Client: Which surface of the target, the sporulation protein YabP from Clostridia, does this nanobody cover? These are the two sequences, each numbered sequentially along its chain.
Target, possibly one domain of the protein: MPAKEPEPKKIVKDVPHTVVMQNRERMTITGVNDVESFNEEIISVSTSVGYVIVKGTGLHINKLSLDDGELMVEGYIDGLNYTDKIDSHGKTSGFLGKMFK
Starting nanobody, the first parent sequence: QVQLQESGGGLVQAGGSLTLSCAVSGLTDRILLMGWFRQAPGKEREFVAAILSINGGTYYTDSVKGRFTISRDNAKNTVFLQMNSLKPEDTAVYYCAASGYVDLGRLGYPDLYDYWGQGTQVTVSS

Predicted starting complex, target first:
């Protein structure tokens, strides 16, 4: 005699990871799991395909939905780098870790 | 889920100051945005101020800039609205609101906010 099972926790589907940059002033990132750290120069983002480090000046979050896995950053964007490593304190190792100040 | 409770409203003379508080309880780890709205008699609810949880960024409607300050005490799960240089046109019911979304282009849209408090009355006399 089956008891009614509790419904499983809703799991956010794996959203495909994309990055769209407009005019070096706006970047839209999908497949976002969490924003690990944020300041006006560096944003560290956990995605379905690893950690993404966004670099620039005057960076701020325009939109963020963790349910949809979407992040939109505005500012003056210098670039984006991927890394598979982040230390136990949420910092990237090596060269990028030195840039977090 | 998330419960919001405002306090600190009351009667104050023009030019005076008042601090509103919003106590936040429940499942707060998914809240990314907190804000204040107000509704004067016979008017629609209008945006006053918002604060982002992730970086503390603050946003204000033009009519309150330089007079109102939104802030947050994360240790107490409390959001504040410091209102200075109050004017009779600031008279309204003030609502605390919270969202699991950040969308800076829609801060003034009540539909962005998933959770609302009961409201606290602010009355500014001349």
């Amino acid at each position: 005699m089956p008891a009614k099972e509790p419904e499983p926790k809703k799991i956010v589907k794996d959203v495909p990871h994309t990055v769209v940059m407009q005019n070096r002033e706006r970047m839209t990132i999908t497949g976002v799991n969490d924003v690990e750290s944020f300041n006006e120069e560096i944003i560290s983002v956990s995605t379905s395909v690893g950690y993404v480090i966004v670099k620039g000046t005057g960076l701020h979050i325009n939109k963020l939905s963790l349910d949809d896995g979407e992040l939109m950053v505005e500012g003056y964007i210098d670039g984006l780098n991927y890394t598979d490593k982040i230390d136990s304190h949420g910092k990237t190792s090596g060269f990028l870790g030195k840039m977090f100040k | 889920q998330v419960q919001l409770q405002e306090s600190g409203g009351g009667l104050v003379q023009a030019g005076g100051s008042l601090t509103l508080s919003c106590a936040v309880s429940g499942l707060t780890d998914r809240i990314l945005l907190m804000g204040w709205f107000r509704q004067a008699p016979g008017k629609e609810r209008e945006f006053v101020a918002a604060i982002l949880s992730i970086n503390g960024g603050t946003y204000y409607t033009d009519s309150v800039k330089g007079r109102f300050t939104i802030s947050r005490d994360n240790a107490k799960n409390t959001v504040f609205l410091q209102m200075n240089s109050l004017k009779p046109e600031d008279t309204a019911v003030y609502y605390c609101a919270a969202s699991g979304y950040v969308d800076l282009g829609r801060l003034g849209y009540p539909d962005l906010y998933d959770y609302w408090g009961q409201g606290t009355q602010v009355t500014v006399s001349s």

Consultant: In the models, the nanobody covers a mostly greasy patch with polar edges. Target strands supply Val35, Phe38 and the run His60, Ile61, Asn62, Lys63, Leu64 and Ser65, with Leu66 in the loop beyond. A helical stretch adds Leu96, Lys98, Met99 and Phe100. The starting nanobody has no reliable predicted pose, so its own contacts can't be read. Both the structures and the binding verdicts here are computed, not measured.

Client: Take L52R, I54V and G100R together, the first two in CDR2 and the third in CDR3. Does this mutant bring about stronger predicted binding than the parent sequence?

Consultant: No, predicted binding weakens, and the parent sequence stays. Neither version has a dependable pose, so no contact explains the result. One inference is that two added positive charges suit a greasy surface with lysines of its own poorly, but the three substitutions can't be separated.

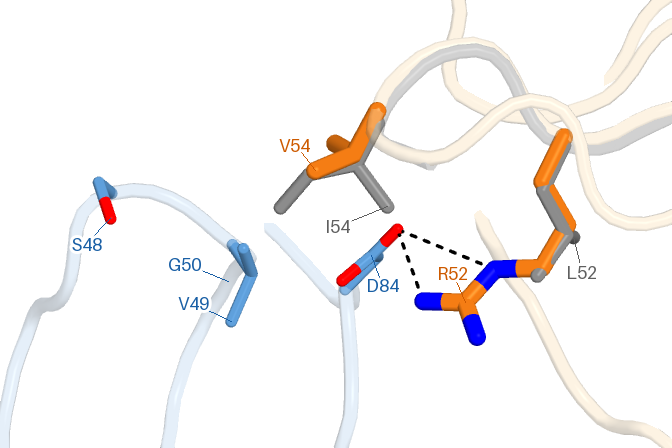
Close-up of L52R and I54V, with the old binder laid onto the new pose (old side chains gray, new ones orange, target residues blue), showing target Ser48, Val49, Gly50 and Asp84. Throughout, dashed lines are the polar contacts of just the one model drawn; some don't hold up in repeat predictions, and the text doesn't count them.

Client: D103V swaps an acid in CDR3 for a greasy side chain. Does it confer improved predicted recognition of the target?

Consultant: No, predicted recognition worsens, and the parent sequence is kept. This is a single substitution, so the loss belongs to position 103. Val103 lacks both the charge and the polarity of Asp103, but without a trustworthy pose before or after, the contacts can't say which matters.

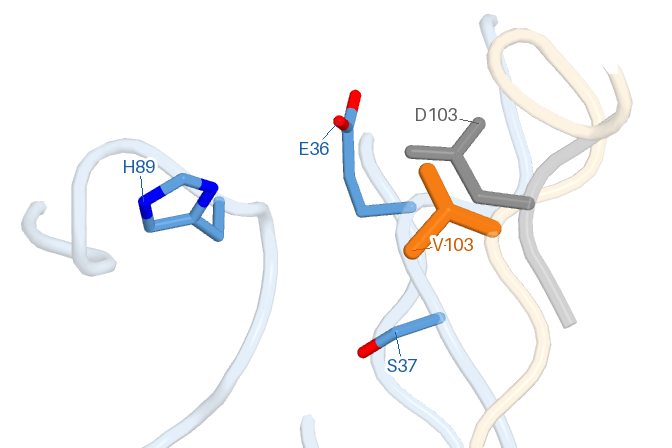
Close-up of D103V, with the old binder laid onto the new pose, showing target Glu36, Ser37 and His89.

Client: V102T, also in CDR3, keeps a similar size but adds a hydroxyl. What is the expected binding outcome?

Consultant: Probably diminished binding, so Val102 stays in the parent sequence. The two side chains are close in shape, which makes polarity the likely difference: Thr102 is less greasy than Val102. That is an inference only, because neither model places the residue reliably.

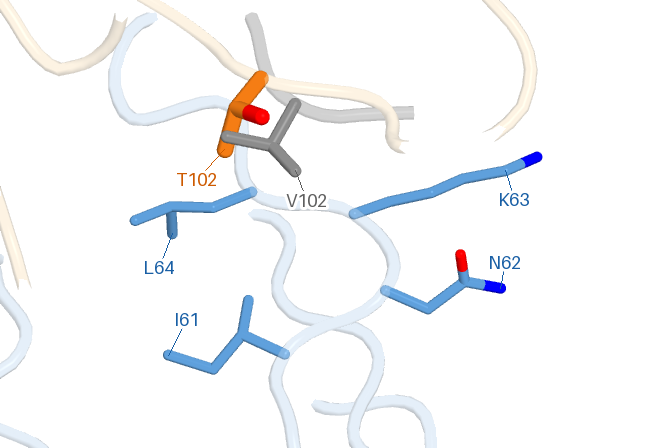
Close-up of V102T, showing target Ile61, Asn62, Lys63 and Leu64.

Client: N55D in CDR2 replaces an amide with an acid of nearly the same size. Does it bring about stronger predicted binding than the parent sequence?

Consultant: Yes, stronger binding is predicted, and N55D is carried forward. A readable pose now appears, with Asp55 of the nanobody resting against Phe38 of the target. Asn55 had no dependable pose to compare. The gain is tied to this one substitution, but contact with a greasy ring doesn't explain why a negative charge should help.

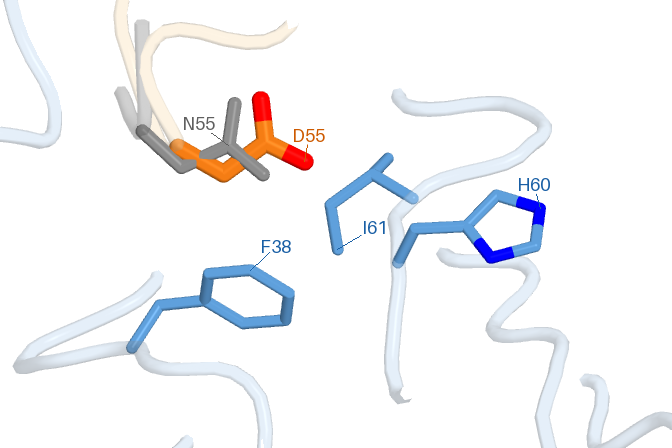
Close-up of N55D, with the old binder laid onto the new pose, showing target Phe38, His60 and Ile61.

Client: S53W puts a large aromatic in CDR2 in place of a small polar residue. Does it confer improved predicted recognition?

Consultant: No; predicted recognition is essentially unaffected, and the parent sequence keeps Ser53. Ser53 lies against the target's Met99, and Trp53 does the same. A big aromatic is chemically at home beside methionine, yet the extra surface brings no predicted advantage here.

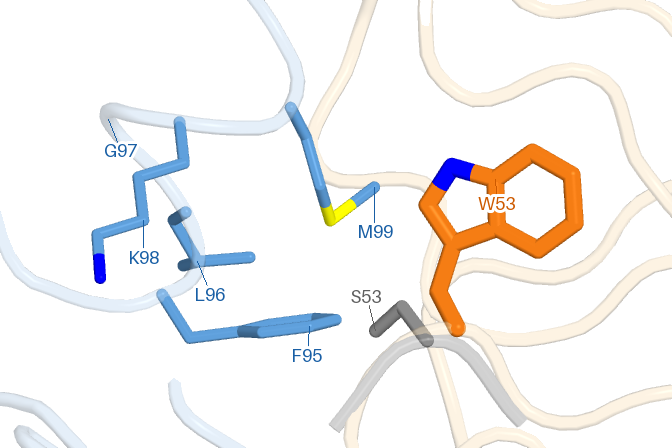
Close-up of S53W, showing target Phe95, Leu96, Gly97, Lys98 and Met99.

Client: M34W in CDR1 comes with D55F in CDR2, so both positions gain an aromatic. What is the expected binding outcome?

Consultant: Probably much diminished binding; neither substitution is kept. In the parent sequence, Met34 sits against target Met99 and Asp55 against Phe38. In the mutant, neither position has a reliable pose. Both new side chains are much bulkier, and crowding is a plausible reason, though the pair doesn't show which one does the harm.

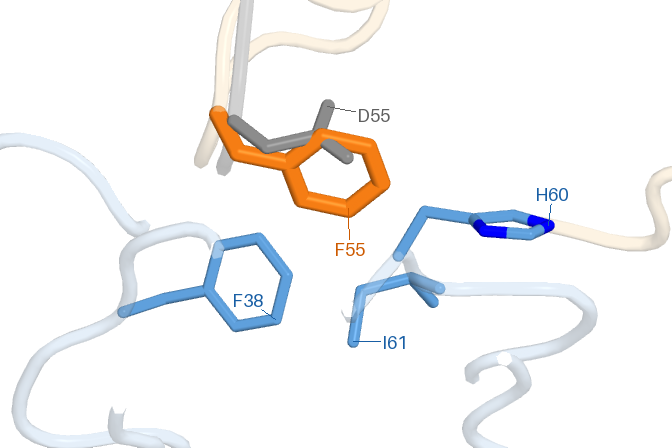
Close-up of D55F, with the mutant laid onto the parent's pose, showing target Phe38, His60 and Ile61.

Client: R30F in CDR1 removes a positive charge, while S53E in CDR2 adds a negative one. Does the pair bring about stronger predicted binding than the parent sequence?

Consultant: No, predicted binding weakens sharply, and the parent sequence stands. Arg30 only grazes target Leu66 and Asp67, while Ser53 has the firmer contact, against Met99. Neither contact survives in a dependable pose. A charged Glu53 is a poor chemical match for greasy Met99, which may contribute, but the effect of R30F can't be separated from it.

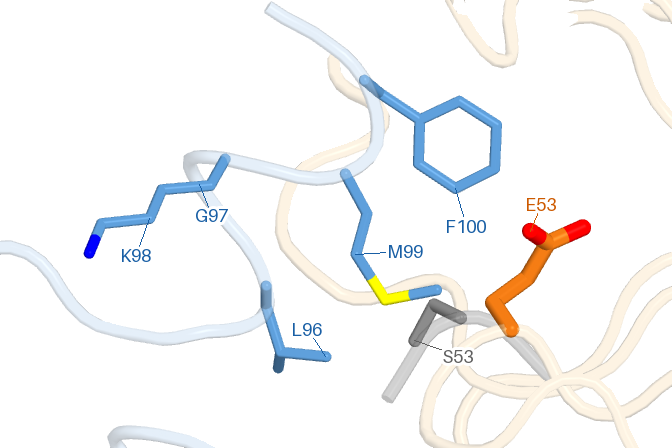
Close-up of S53E, showing target Leu96, Gly97, Lys98, Met99 and Phe100.

Client: D55M, on its own, puts a long greasy side chain at position 55. Does it confer improved predicted recognition?

Consultant: No, predicted recognition worsens, and Asp55 stays. Its contact with the target's Phe38 is no longer reliably modelled once Met55 takes its place. Methionine could in principle pair well with a phenylalanine, so greasiness alone is not what this spot rewards. The longer side chain may simply fit less well than the compact acid.

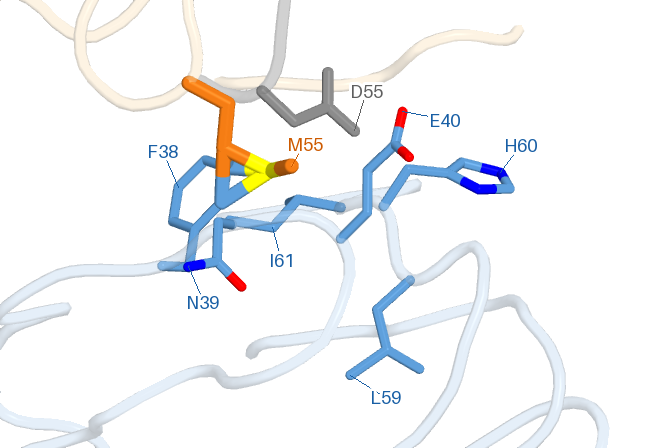
Close-up of D55M, showing target Phe38, Asn39, Glu40, Leu59, His60 and Ile61.

Client: S53G strips a side chain from CDR2, and D103W places a large aromatic in CDR3. What is the expected binding outcome of this mutant?

Consultant: Probably much diminished binding, so the parent sequence is unchanged. Ser53 loses its place against target Met99, and Asp103 loses its place against Lys63; neither replacement has a trustworthy pose. Asp and Lys carry opposite charges, and Trp103 can't offer that match. That is a reasonable suspicion, but S53G may share the blame.

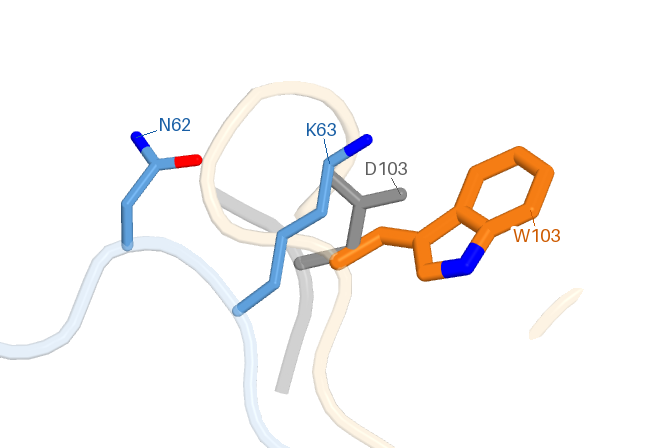
Close-up of D103W, with the mutant laid onto the parent's pose, showing target Asn62 and Lys63.

Client: T28Q in CDR1 is a polar swap, and Y101F in CDR3 removes only a hydroxyl. Do they bring about stronger predicted binding than the parent sequence?

Consultant: No; predicted binding roughly matches the parent sequence, which is retained. Residue 28 lightly touches target Phe100 in either form. Tyr101 rests on Ser65 and hydrogen-bonds to Asp67; Phe101 keeps the first contact and loses the second. That hydrogen bond therefore seems to count for little in the prediction, unless T28Q masks a small loss.

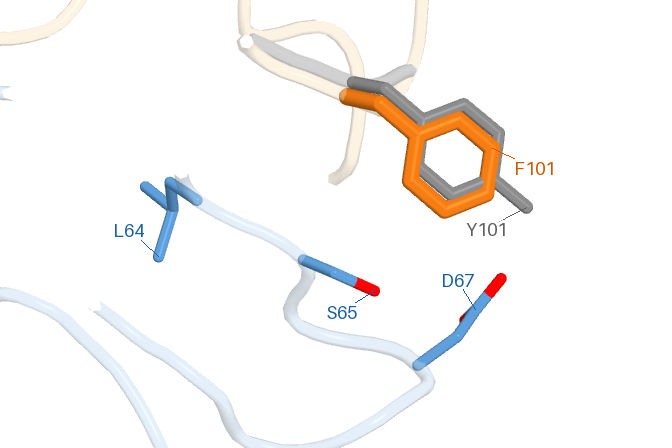
Close-up of Y101F, showing target Leu64, Ser65 and Asp67.

Client: R30K in CDR1 keeps its charge, while L52W and S53D alter two neighbours in CDR2. Does this trio confer improved predicted recognition?

Consultant: No, predicted recognition worsens by a large margin, and none of the three is adopted. In the parent sequence, Arg30 skims Leu66 and Asp67, Leu52 skims Ile61, and Ser53 sits against Met99, all on the target. None of these contacts is reliably placed in the mutant. The bulk of Trp52 and the charge of Asp53 beside greasy residues are both plausible causes, and the trio can't tell them apart.

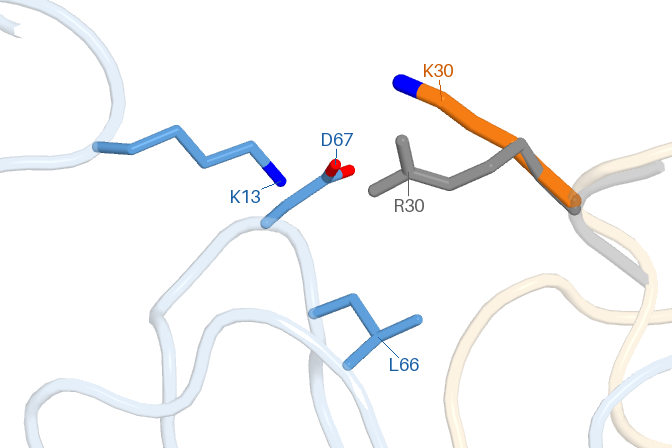
Close-up of R30K, with the mutant laid onto the parent's pose, showing target Lys13, Leu66 and Asp67.

Client: S53Y adds an aromatic to CDR2, and Y101D takes one away from CDR3. What is the expected binding outcome?

Consultant: Probably unchanged binding, so the parent sequence remains. The nanobody shifts in the model: Tyr53 has no steady contact where Ser53 met target Met99, and Asp101 only brushes Leu64, Ser65 and Leu66, without Tyr101's hydrogen bond to Asp67. The prediction tolerates these changes, though the contacts don't show what makes up for them.

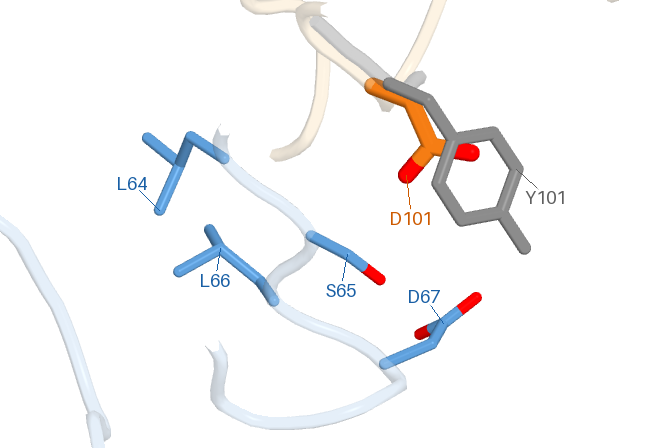
Close-up of Y101D, showing target Leu64, Ser65, Leu66 and Asp67.

Client: D29T and I31G both fall in CDR1, one removing a charge and the other a greasy side chain. Do they bring about stronger predicted binding than the parent sequence?

Consultant: No, predicted binding falls a long way, and both original residues stay. Asp29 has no steady contact with the target, while Ile31 lightly touches Met99. Glycine has no side chain to offer that methionine and makes the loop more flexible, so I31G is a reasonable suspect. The pair does not prove it.

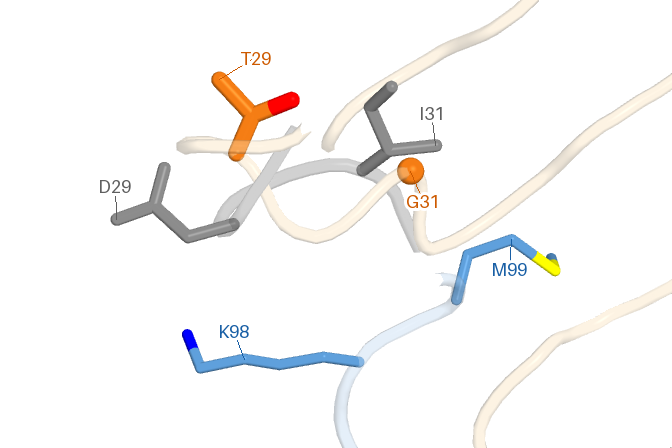
Close-up of D29T and I31G, with the mutant laid onto the parent's pose, showing target Lys98 and Met99.

Client: D103E retains the negative charge in CDR3 and only lengthens the side chain. Does it confer improved predicted recognition?

Consultant: No, predicted recognition worsens markedly, and Asp103 is kept. Asp103 lies against target Lys63, and Glu103 has no dependable pose. Since the charge is the same, charge alone can't be what this position needs. The shorter reach of aspartate probably matters too.

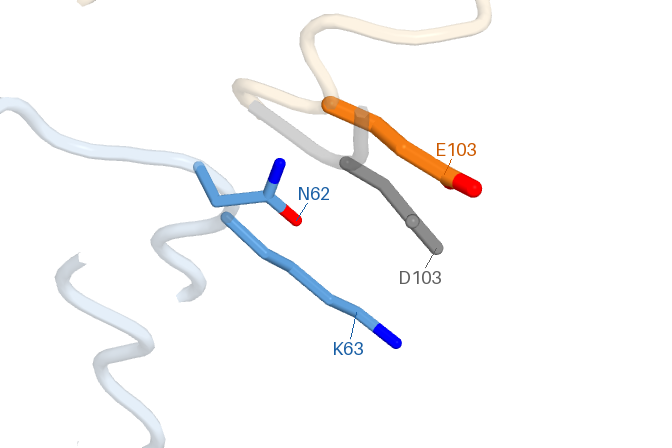
Close-up of D103E, showing target Asn62 and Lys63.

Client: L27Y in CDR1, D55A in CDR2 and Y101E in CDR3 come together. What is the expected binding outcome?

Consultant: Probably improved binding, and all three substitutions enter the parent sequence. The contacts don't explain why. Residue 27 has no steady contact in either form, Ala55 still meets target Phe38, and Glu101 still rests on Ser65 but without Tyr101's hydrogen bond to Asp67. The pose also shifts, and Ile54 loses its contact with Ile61 and Val102 its contact with Lys63. The credit belongs to the trio as a whole.

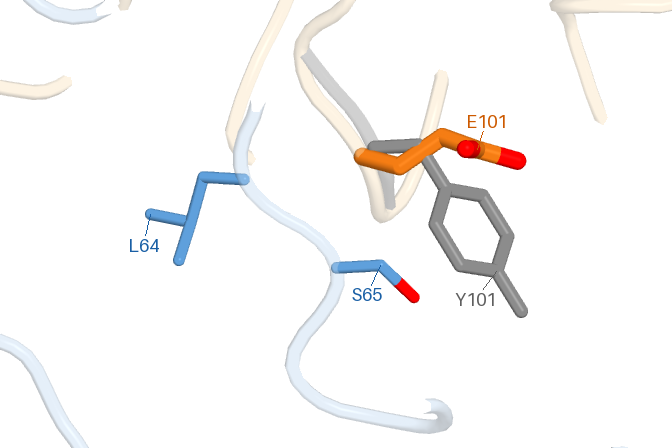
Close-up of Y101E, with the old binder laid onto the new pose, showing target Leu64 and Ser65.

Client: L52I and S53L, side by side in CDR2, reshape one greasy residue and create another. Do they bring about stronger predicted binding than the parent sequence?

Consultant: Yes, stronger binding is predicted, and both are carried forward. After the earlier shift, neither Leu52 nor Ser53 has a steady contact. Now Ile52 lightly touches target Ile61, while Leu53 still has no settled partner. The pose moves again, and the nanobody's Leu104 comes to rest on Ile61. More greasy contact around Ile61 is a sensible explanation, but the two substitutions can't be ranked.

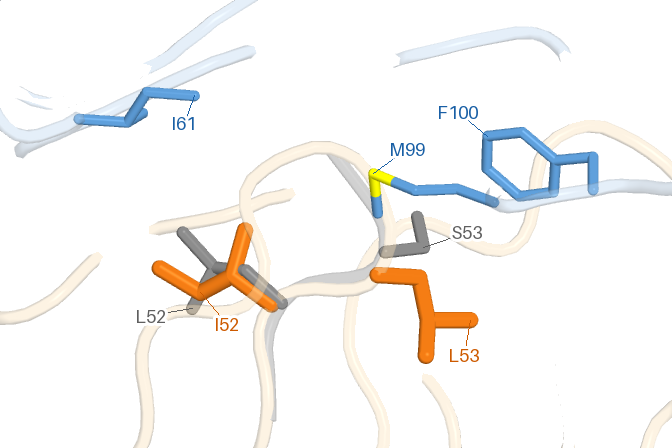
Close-up of L52I and S53L, with the old binder laid onto the new pose, showing target Ile61, Met99 and Phe100.

Client: R30E reverses a charge in CDR1, A55L enlarges a CDR2 side chain, and V102K puts a charge in CDR3. Does this mutant confer improved predicted recognition?

Consultant: No, predicted recognition worsens severely, and the parent sequence stands. There, Arg30 grazes target Leu66, Ala55 meets Phe38, and Val102 sits against Ile61 and Leu64 while its backbone hydrogen-bonds to that of Leu64. None of this is reliably modelled in the mutant. A charged Lys102 among greasy neighbours is a likely contributor, though the other two changes may matter as much.

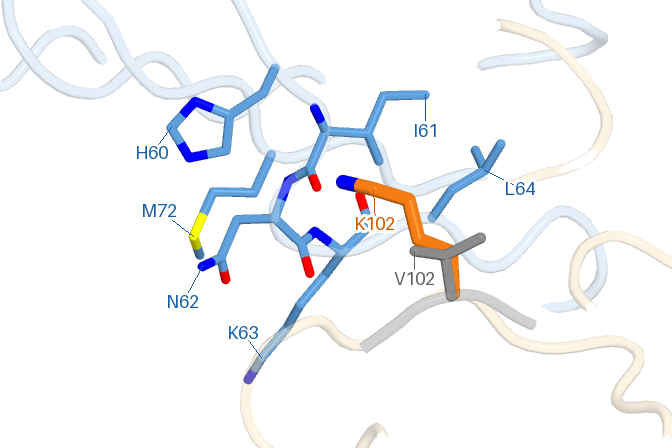
Close-up of V102K, with the mutant laid onto the parent's pose, showing target His60, Ile61, Asn62, Lys63, Leu64 and Met72.

Client: I52R brings a positive charge into CDR2, and E101T removes a negative one from CDR3. What is the expected binding outcome?

Consultant: Probably much diminished binding, so Ile52 and Glu101 stay. Their contacts are slight, Ile52 with target Ile61 and Glu101 with Leu64, and neither replacement is dependably placed. A charged Arg52 suits Ile61 poorly, which may explain part of the loss. The pairing with E101T leaves that open.

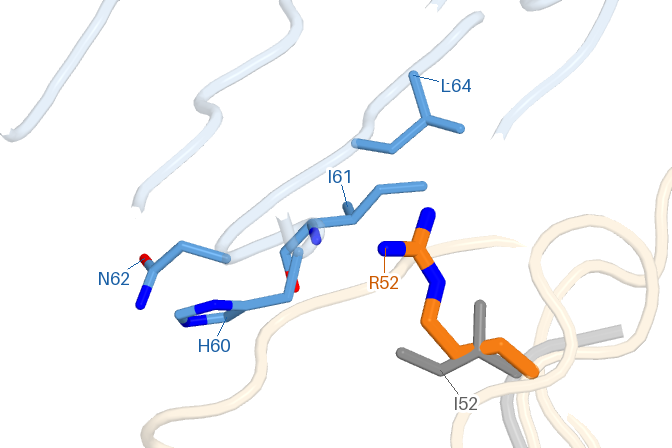
Close-up of I52R, with the mutant laid onto the parent's pose, showing target His60, Ile61, Asn62 and Leu64.

Client: I54L moves a branch point along a greasy CDR2 side chain, and A55D restores an acid next to it. Do they bring about stronger predicted binding than the parent sequence?

Consultant: Yes, stronger binding is predicted, and both substitutions are adopted. Ile54 touches target Val35 and Leu64; Leu54 touches Val35, Phe38 and Ile61. Ala55 meets only Phe38, whereas Asp55 meets Phe38 and His60, and its side chain hydrogen-bonds to the backbone of Ile61. The pose shifts, and Leu104 gives up its contact with Ile61. The new polar and greasy contacts plausibly outweigh that loss, with the credit shared by the pair.

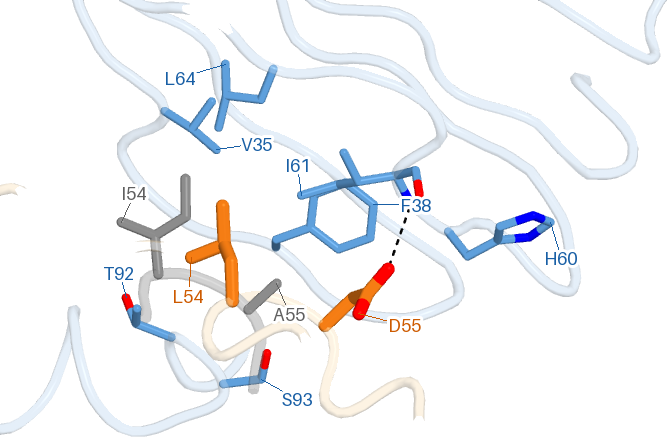
Close-up of I54L and A55D, showing target Val35, Phe38, His60, Ile61, Leu64, Thr92 and Ser93.

Client: Which sequence is the best overall, and how does it differ from the starting one?

Consultant: It is the mutant just described, which carries L27Y, L52I, S53L, I54L, N55D and Y101E relative to the start. Its predicted binding is far better than the starting nanobody's, and its interface is modelled with moderate confidence.
Best sequence: QVQLQESGGGLVQAGGSLTLSCAVSGYTDRILLMGWFRQAPGKEREFVAAIILLDGGTYYTDSVKGRFTISRDNAKNTVFLQMNSLKPEDTAVYYCAASGEVDLGRLGYPDLYDYWGQGTQVTVSS

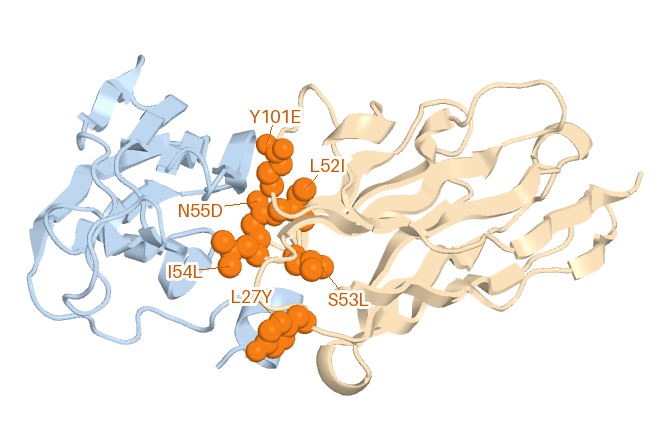
The whole final complex, with the target in pale blue, the binder in pale orange, and the side chains that differ from the start as orange spheres.

Client: What does this target want from a binder?

Consultant: The predictions favor a compact acid at position 55. Aspartate beats asparagine and methionine in single swaps, and in the final model it reaches Phe38, His60 and the backbone of Ile61. Alanine is tolerated within an improved trio, while the mutants with phenylalanine or leucine there fare badly, so bulk is best avoided.

Position 103 also favors aspartate, set against Lys63. Valine and glutamate each lose on their own, and tryptophan fails in a pair. Position 102 favors a greasy valine against Ile61 and Leu64, with its backbone bonded to Leu64; threonine is worse alone, and lysine appears in a failed trio. Nearby, Leu104 meets Asn62 through both packing and a backbone hydrogen bond.

Greasy side chains also look right at 52 and 54. Isoleucine at 52 and leucine at 54 each arrive in improved pairs, while arginine or tryptophan at 52 appears only in losing mutants. Leu32 adds contact with Leu64, and Thr28 and the framework residue Asn77 meet Phe100 and Met99.

Position 53 is more permissive: tryptophan costs nothing, and tyrosine and leucine appear in mutants that hold level or improve. Glycine and the acids appear there only in heavy losses, always with other changes. Position 101 accepts several side chains, and its hydrogen bond to Asp67 looks dispensable. Changes at 30, 31 and 34 accompany large losses but are never tested alone, so caution there is sensible rather than proven.